Reading a mixed surface: worked mutations on a minibinder for a bacterial succinyltransferase

How does a small helical protein hold a surface that is greasy in some places and charged in others? The target is 2,3,4,5-tetrahydropyridine-2,6-dicarboxylate N-succinyltransferase from Bacteria, perhaps only one domain of it. Structures and binding outcomes here are all computed by a prediction model; none is measured.

Target sequence: MTQLQEIIEKAWENRDLLNEEATTTAIRKVVDLLDAGELRVAEPIEGGWQVNEWVKKAVVYISQFKKWKP
Starting binder, 94 residues: SDEREARIDEVAELIEEAFELRGRARPENVRELLEHFANPGNENAHEVLKTYALLLGVDDLEEAVDAKADGEEDADGALARMERALTDYRDSLQ

The predicted pose of the binder on its target:
């Protein structure tokens, strides 16, 4: 489990961690990796899609930052 | 149906264009994703499309995806809403 994944998963279980700079830094780094093509939200697999759940969680949080912190 | 397939083609192109307009890598297999979304039984397709809507920041797209998941729209209605949302988004960027 990567450090980014750990931080995001912990914040998913306890939203108070969104007040921590380490959490927001990790979320922004995930977006940077998505922009660079080094991470993907989902990949096609036999019979469906494999979602990177922790990446999805980071995307949910970054979308909330945009709406709540313009 | 031919009408559904034509709309899937259009929505797929609009999604790919939206990512390019945001400076992001184009998602792969979007047409196949929309085929799975339009047909029953593929819960991951809904989740992926919803995540794309969140990445793009297009609220109306997210609402269209949710409307099908909630049973408020059928597949064709949801696809039409997605097309309108993405067209409006593209037009807003001029």
């Amino acid at each position: 489990m990567t450090q980014l994944q750990e931080i995001i998963e912990k914040a998913w279980e306890n939203r108070d961690l969104l007040n921590e700079e380490a959490t927001t830094t990790a979320i922004r780094k995930v977006v940077d990796l998505l922009d660079a093509g080094e991470l993907r939200v989902a990949e096609p697999i036999e019979g469906g899609w494999q979602v990177n759940e922790w990446v999805k969680k980071a995307v949910v949080y970054i979308s909330q930052f945009k709406k709540w912190k313009p | 149906s031919d009408e559904r397939e034509a709309r899937i083609d259009e929505v797929a192109e609009l999604i790919e264009e939206a990512f390019e307009l945001r400076g992001r890598a184009r998602p792969e297999n979007v047409r196949e994703l929309l085929e799975h979304f339009a047909n029953p039984g593929n819960e991951n397709a809904h989740e992926v499309l919803k995540t794309y809507a969140l990445l793009l920041g297009v609220d109306d797209l997210e609402e269209a995806v949710d409307a099908k998941a909630d049973g408020e729209e059928d597949a064709d209605g949801a696809l039409a809403r997605m097309e309108r949302a993405l067209t409006d988004y593209r037009d807003s960027l001029q």

The target offers greasy side chains (V41, V59), a broad aromatic (W49), and charges of both signs (D35, R40, K56). In the starting model, the binder's R24 pairs with the target's D35, E28 with R40 and E47 with K56. The binder's helix 2 lies along W49, and its helix 3 covers V41 and V59. The starting design is the first reference. Each mutant is built on the current reference and replaces it only if predicted to bind better.

1. Q: On helix 3, the binder's L54 packs against the target's S63. Would the mutant with L to D at position 54 bind the target less well than the reference?
A: Yes, less well, by prediction, so the reference stays. The model doesn't settle on a placement for D54, so no new contacts can be read. A likely reason is that a charged side chain suits this largely greasy patch poorly.

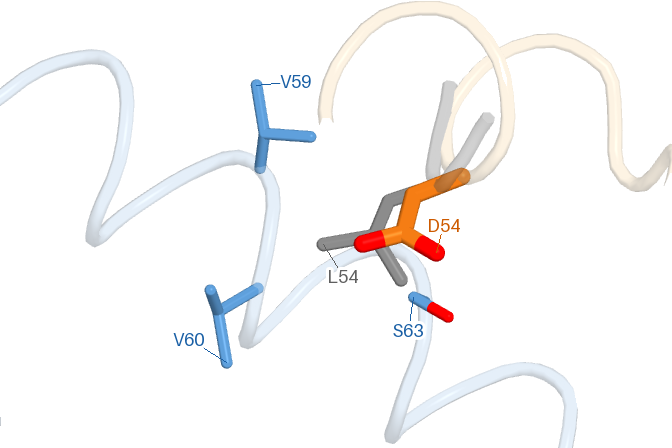
Close-up of L to D at position 54, with the old side chain gray, the new one orange, and the target's V59, V60 and S63 blue. Each close-up shows one of several predicted models, with close polar atoms joined by dashes; only those that persist from model to model count as bonds in the text.

2. Q: On helix 2, the binder's E28 forms a salt bridge with the target's R40 and E32 packs on W49; E62, on helix 4, has no steady contact with the target. Is the mutant with E to M at 28, E to K at 32 and E to S at 62 an improvement over the reference?
A: No, it is predicted to be on par, and the reference stays. M28 still lies against the target's R40 but without the salt bridge, K32 only grazes W49, and S62 touches nothing steadily. Perhaps neither glutamate on helix 2 is critical here, though the joint change could hide opposing effects.

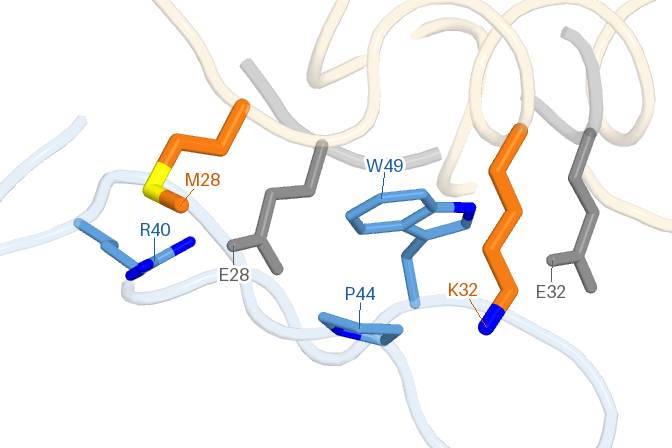
Close-up of E to M at position 28 and E to K at position 32, with the target's R40, P44 and W49.

3. Q: The binder's T51, on helix 3, packs on the target's V41 and V59. Predict the outcome of T to Y at position 51 on complex formation.
A: Complex formation is predicted to be disfavoured, and the reference stays. Y51 has no reliable modelled position, so its contacts are unknown. Tyrosine is much larger than threonine, and the space here may not admit it.

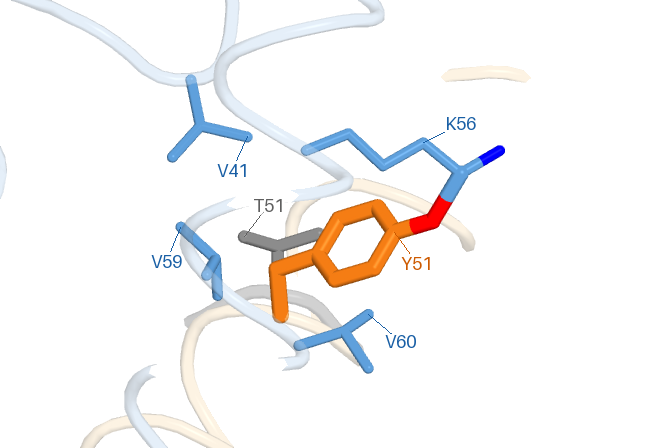
Close-up of T to Y at position 51, with the target's V41, K56, V59 and V60.

4. Q: The binder's L55, also on helix 3, packs on the target's V59. Does L to A at position 55 leave binding intact?
A: No, the model expects it to impair binding, and the reference stays. The placement of A55 is too uncertain to interpret. Alanine offers far less greasy surface than leucine, which probably matters beside a valine.

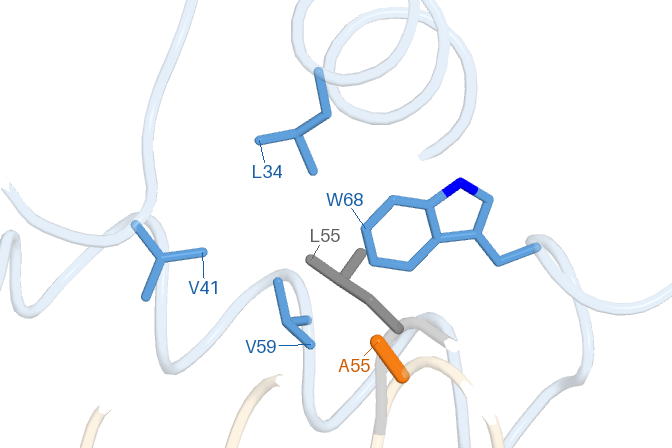
Close-up of L to A at position 55, with the target's L34, V41, V59 and W68.

5. Q: The binder's H36, on helix 2, packs on the target's W49 and hydrogen-bonds to it. Estimate whether H to S at position 36 improves, impairs or maintains binding.
A: It likely improves binding, by prediction, and this mutant becomes the reference. S36 keeps the hydrogen bond to W49 but loses the packing, while the binder's Y52 now reaches the target's V41. Serine is smaller yet still polar, which may be enough here; the contacts alone don't settle why it gains.

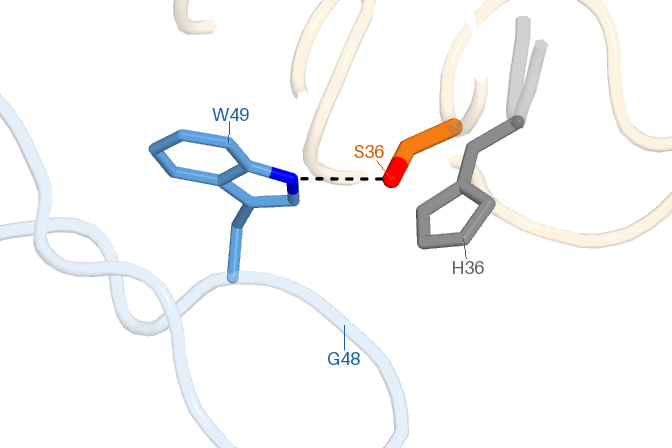
Close-up of H to S at position 36, with the target's G48 and W49.

6. Q: In the new reference, the binder's L33 packs on the target's W49, Y52 packs on V41, and D59 just grazes K67. Would the mutant with L to Y at 33, Y to A at 52 and D to E at 59 bind less well?
A: Yes, far less well, by prediction, and the reference stays. None of the three new residues is placed with confidence. Losing the tyrosine's bulk at 52 may contribute, but the three mutations can't be separated.

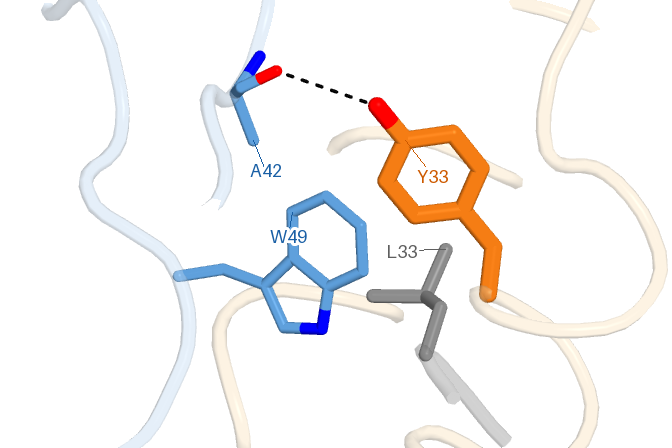
Close-up of L to Y at position 33, with the target's A42 and W49.

7. Q: The binder's N29 hydrogen-bonds to the target's R40, L33 packs on W49, and N42, in a loop, lightly touches G47, G48 and W49. Is the mutant with N to T at 29, L to Q at 33 and N to L at 42 an improvement?
A: No, it is predicted to be a large step backward, and the reference stays. The model is unsure where all three new side chains go. Polar glutamine is a doubtful substitute for leucine against W49, but the blame can't be assigned to one mutation.

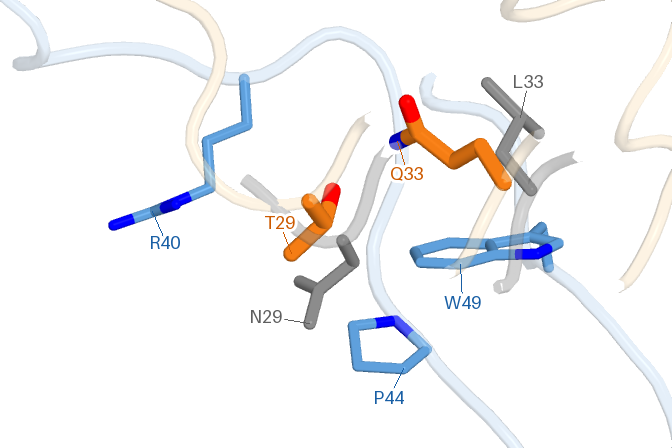
Close-up of N to T at position 29 and L to Q at position 33, with the target's R40, P44 and W49.

8. Q: In this reference, the binder's L54 packs on the target's V60 and S63. Predict the outcome of L to N at position 54 on complex formation.
A: Complex formation is predicted to be disfavoured, and the reference stays. N54 keeps S63 but drops V60, while the binder's N29 picks up the target's P44. Asparagine is polar and probably makes a poor partner for a valine.

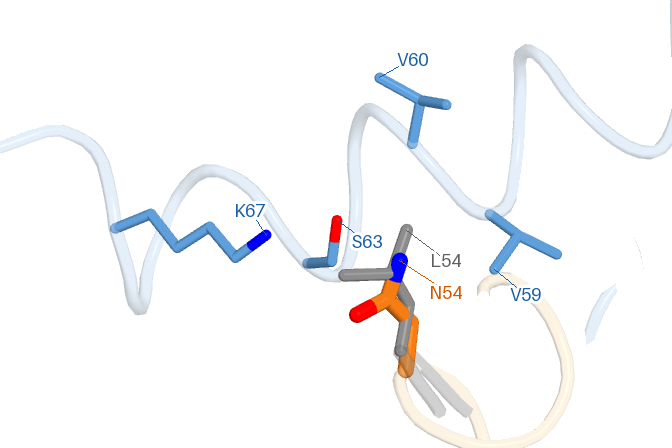
Close-up of L to N at position 54, with the target's V59, V60, S63 and K67.

9. Q: The binder's V58 sits in a loop with no steady contact with the target. Does V to N at position 58 leave binding intact?
A: Yes, and it is predicted to improve it; this mutant becomes the reference. N58 makes no steady contact either, though the binder's E47 now packs on the target's V51 and K56. The contacts don't explain how a change at 58 would bring this about.

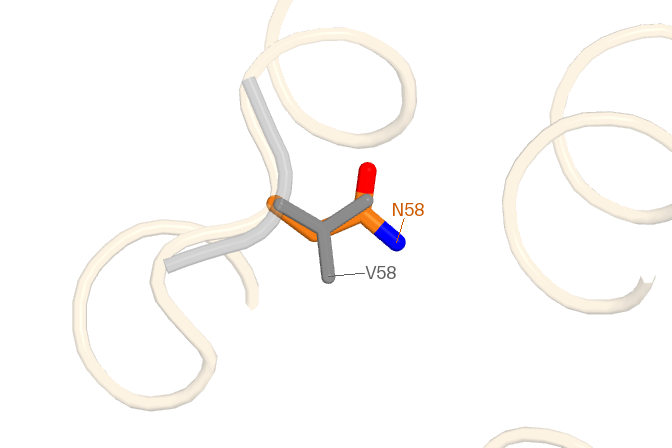
Close-up of V to N at position 58, where no target residue is close enough to be drawn.

10. Q: The binder's N29 hydrogen-bonds to the target's R40 and packs on W49, N42 lightly touches G47, G48 and W49, and T51 packs on V41 and V59. Estimate whether N to D at 29, N to T at 42 and T to I at 51 together improve, impair or maintain binding.
A: They likely improve it, and by a large predicted margin; this mutant becomes the reference. D29 forms a salt bridge with R40 and keeps W49, T42 still grazes G47 and G48, and I51 adds K56 to its two valines. The binder's E32 and S36 also pack on W49, and E43 gains a backbone-to-backbone hydrogen bond with G47. Opposite charges at 29 and a greasier side chain at 51 both plausibly help, but their shares are unknown.

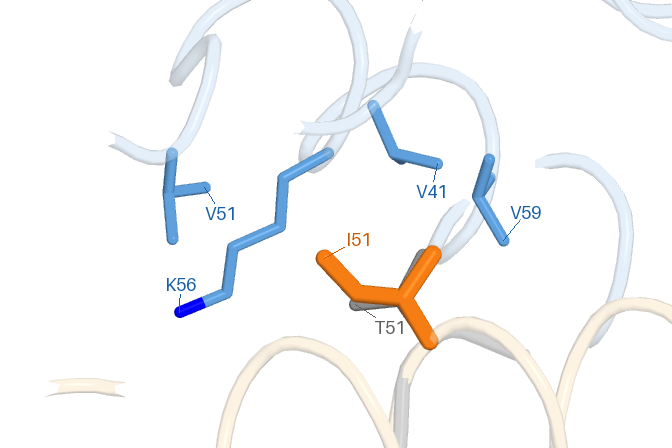
Close-up of T to I at position 51, with the target's V41, V51, K56 and V59.

11. Q: The binder's V11, on helix 1, has no steady contact with the target; L54 packs on V59, V60 and S63, and L55 on L34 and V59. Would the mutant with V to I at 11, L to I at 54 and L to F at 55 bind less well?
A: No, it is predicted to bind better, and it becomes the reference. I11 still touches nothing steadily and I54 keeps both valines. F55 reaches V31, L34, V59 and W68, with a backbone hydrogen bond to W68. The binder's R22 now packs on D35 and hydrogen-bonds to the backbone of P70, while E28 loses its salt bridge with R40. The larger aromatic at 55 may help, though it isn't tested alone.

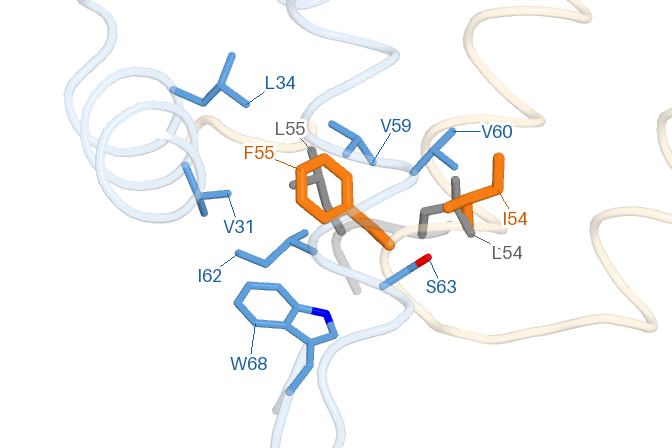
Close-up of L to F at position 55 and L to I at position 54, with the target's V31, L34, V59, V60, I62, S63 and W68.

12. Q: The binder's L56, on helix 3, only grazes the target's P70. Is the mutant with L to A at position 56 an improvement?
A: No, it is predicted to be far worse, and the reference stays. A56 makes no steady contact, and elsewhere R22 loses its hydrogen bond to P70, R24 its backbone bond to D35, and F55 its packing on V31. So faint a contact hardly explains so large a drop; lost bulk within the binder itself is one possibility.

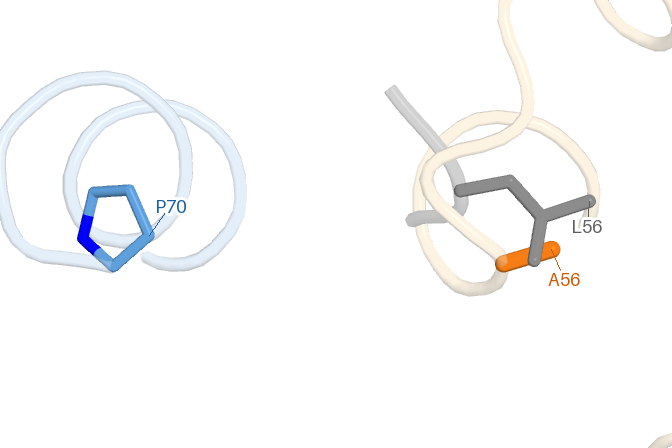
Close-up of L to A at position 56, with the target's P70.

13. Q: The binder's R24 forms a salt bridge and a backbone hydrogen bond with the target's D35 and packs on W68; E47 pairs with K56, and V48 packs on A42. Predict the outcome of R to D at 24, E to S at 47 and V to I at 48 on complex formation.
A: Complex formation is predicted to be strongly disfavoured, and the reference stays. No trustworthy placement emerges for the new residues. The mutations remove charges that complement D35 and K56, a likely cause, though the individual shares are unresolved.

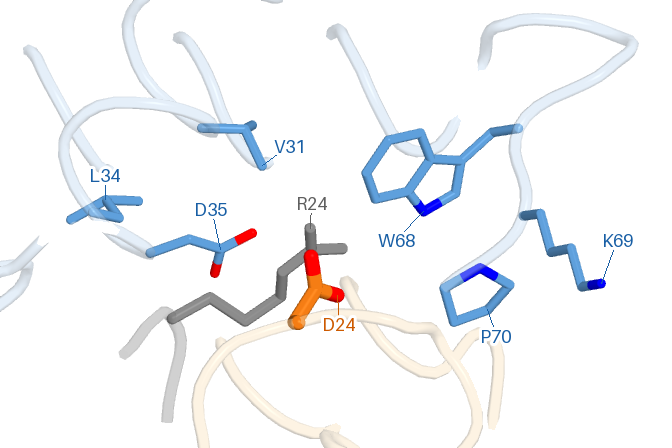
Close-up of R to D at position 24, the mutant laid onto the earlier design's pose, with the target's V31, L34, D35, W68, K69 and P70.

14. Q: The binder's R22, in a loop, packs on the target's D35 and hydrogen-bonds to the backbone of P70. Does R to E at position 22 leave binding intact?
A: No, it is predicted to impair binding severely, and the reference stays. E22 sits near D35 with the same negative charge, so repulsion is a natural suspect. R24 and F55 also lose their backbone hydrogen bonds to D35 and W68.

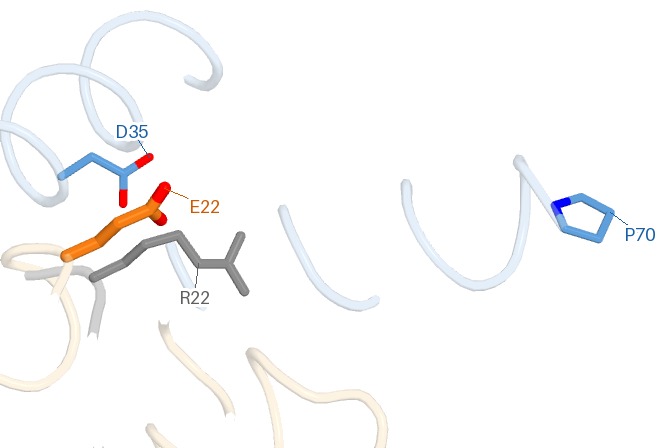
Close-up of R to E at position 22, with the target's D35 and P70.

15. Q: With R22 placed as before, the binder's I54 packs on the target's V59 and V60, and F55 on V31, L34, V59 and W68. Estimate whether R to N at 22, I to V at 54 and F to W at 55 together improve, impair or maintain binding.
A: They likely impair it, with a large predicted loss, and the reference stays. N22 has no steady contact, V54 only brushes S63, and W55 keeps L34 and V59 but not V31 or W68. R24 also loses its salt bridge with D35. Lost charge and lost greasy contact both fit, and the mutations can't be told apart.

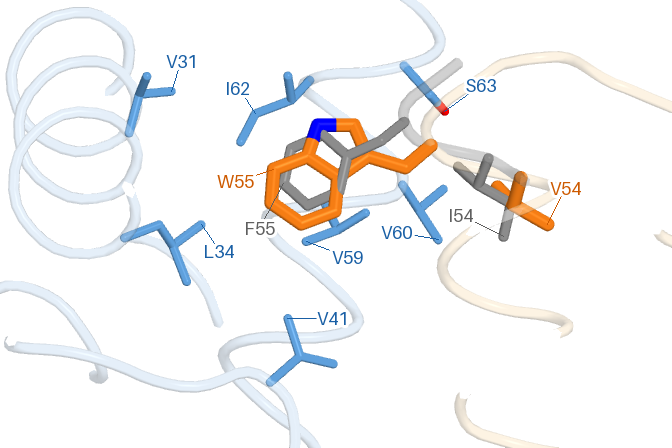
Close-up of F to W at position 55 and I to V at position 54, with the target's V31, L34, V41, V59, V60, I62 and S63.

16. Q: The binder's D29, on helix 2, forms a salt bridge with the target's R40 and packs on W49. Would the mutant with D to M at position 29 bind less well?
A: Yes, far less well, by prediction, and the reference stays. M29 packs on P44 and W49 but can't pair with R40. E28 takes up a salt bridge with R40, yet the predicted loss remains, and R22 loses its contacts with D35 and P70. The missing charge at 29 is the likeliest reason.

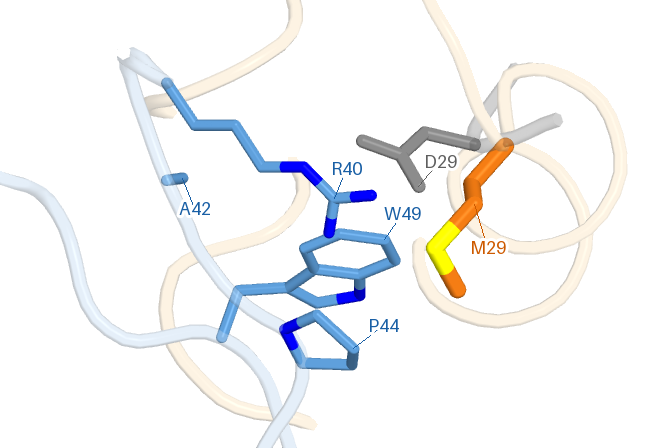
Close-up of D to M at position 29, with the target's R40, A42, P44 and W49.

The best design overall is the mutant from problem 11, predicted to bind far better than the starting design.

Final binder sequence: SDEREARIDEIAELIEEAFELRGRARPEDVRELLESFANPGTENAHEVLKIYAIFLGNDDLEEAVDAKADGEEDADGALARMERALTDYRDSLQ

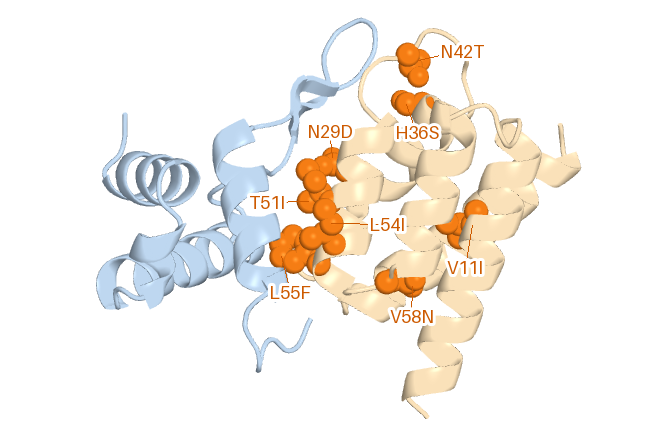
The whole final complex, with the target pale blue, the binder pale orange, and side chains that differ from the start shown as orange spheres.

What does this target want from a binder? The predictions favor positive charge near the target's D35: R22 and R24 both serve there, and glutamate at 22 is costly on its own. Near R40 they favor a negative charge at 29, where methionine alone costs a great deal; 28 seems more tolerant. E47 opposite K56 makes sense by charge, but its replacement is tested only alongside others.

Helix 3 needs greasy side chains facing the valines. At 54, aspartate and asparagine each weaken predicted binding, while isoleucine belongs to the best design. At 55, alanine is too small; phenylalanine looks suitable, and tryptophan is unproven because it arrives with other changes. At 51, isoleucine sits in a favored combination, whereas tyrosine alone does not suit. L56 is worth keeping even though it hardly meets the target.

Against W49, the predictions favor L33 and a small polar serine at 36, though the evidence for L33 comes only from combined mutations. Avoid negative charge beside D35, polar side chains among the valines, and the assumption that a residue without contacts is free to change.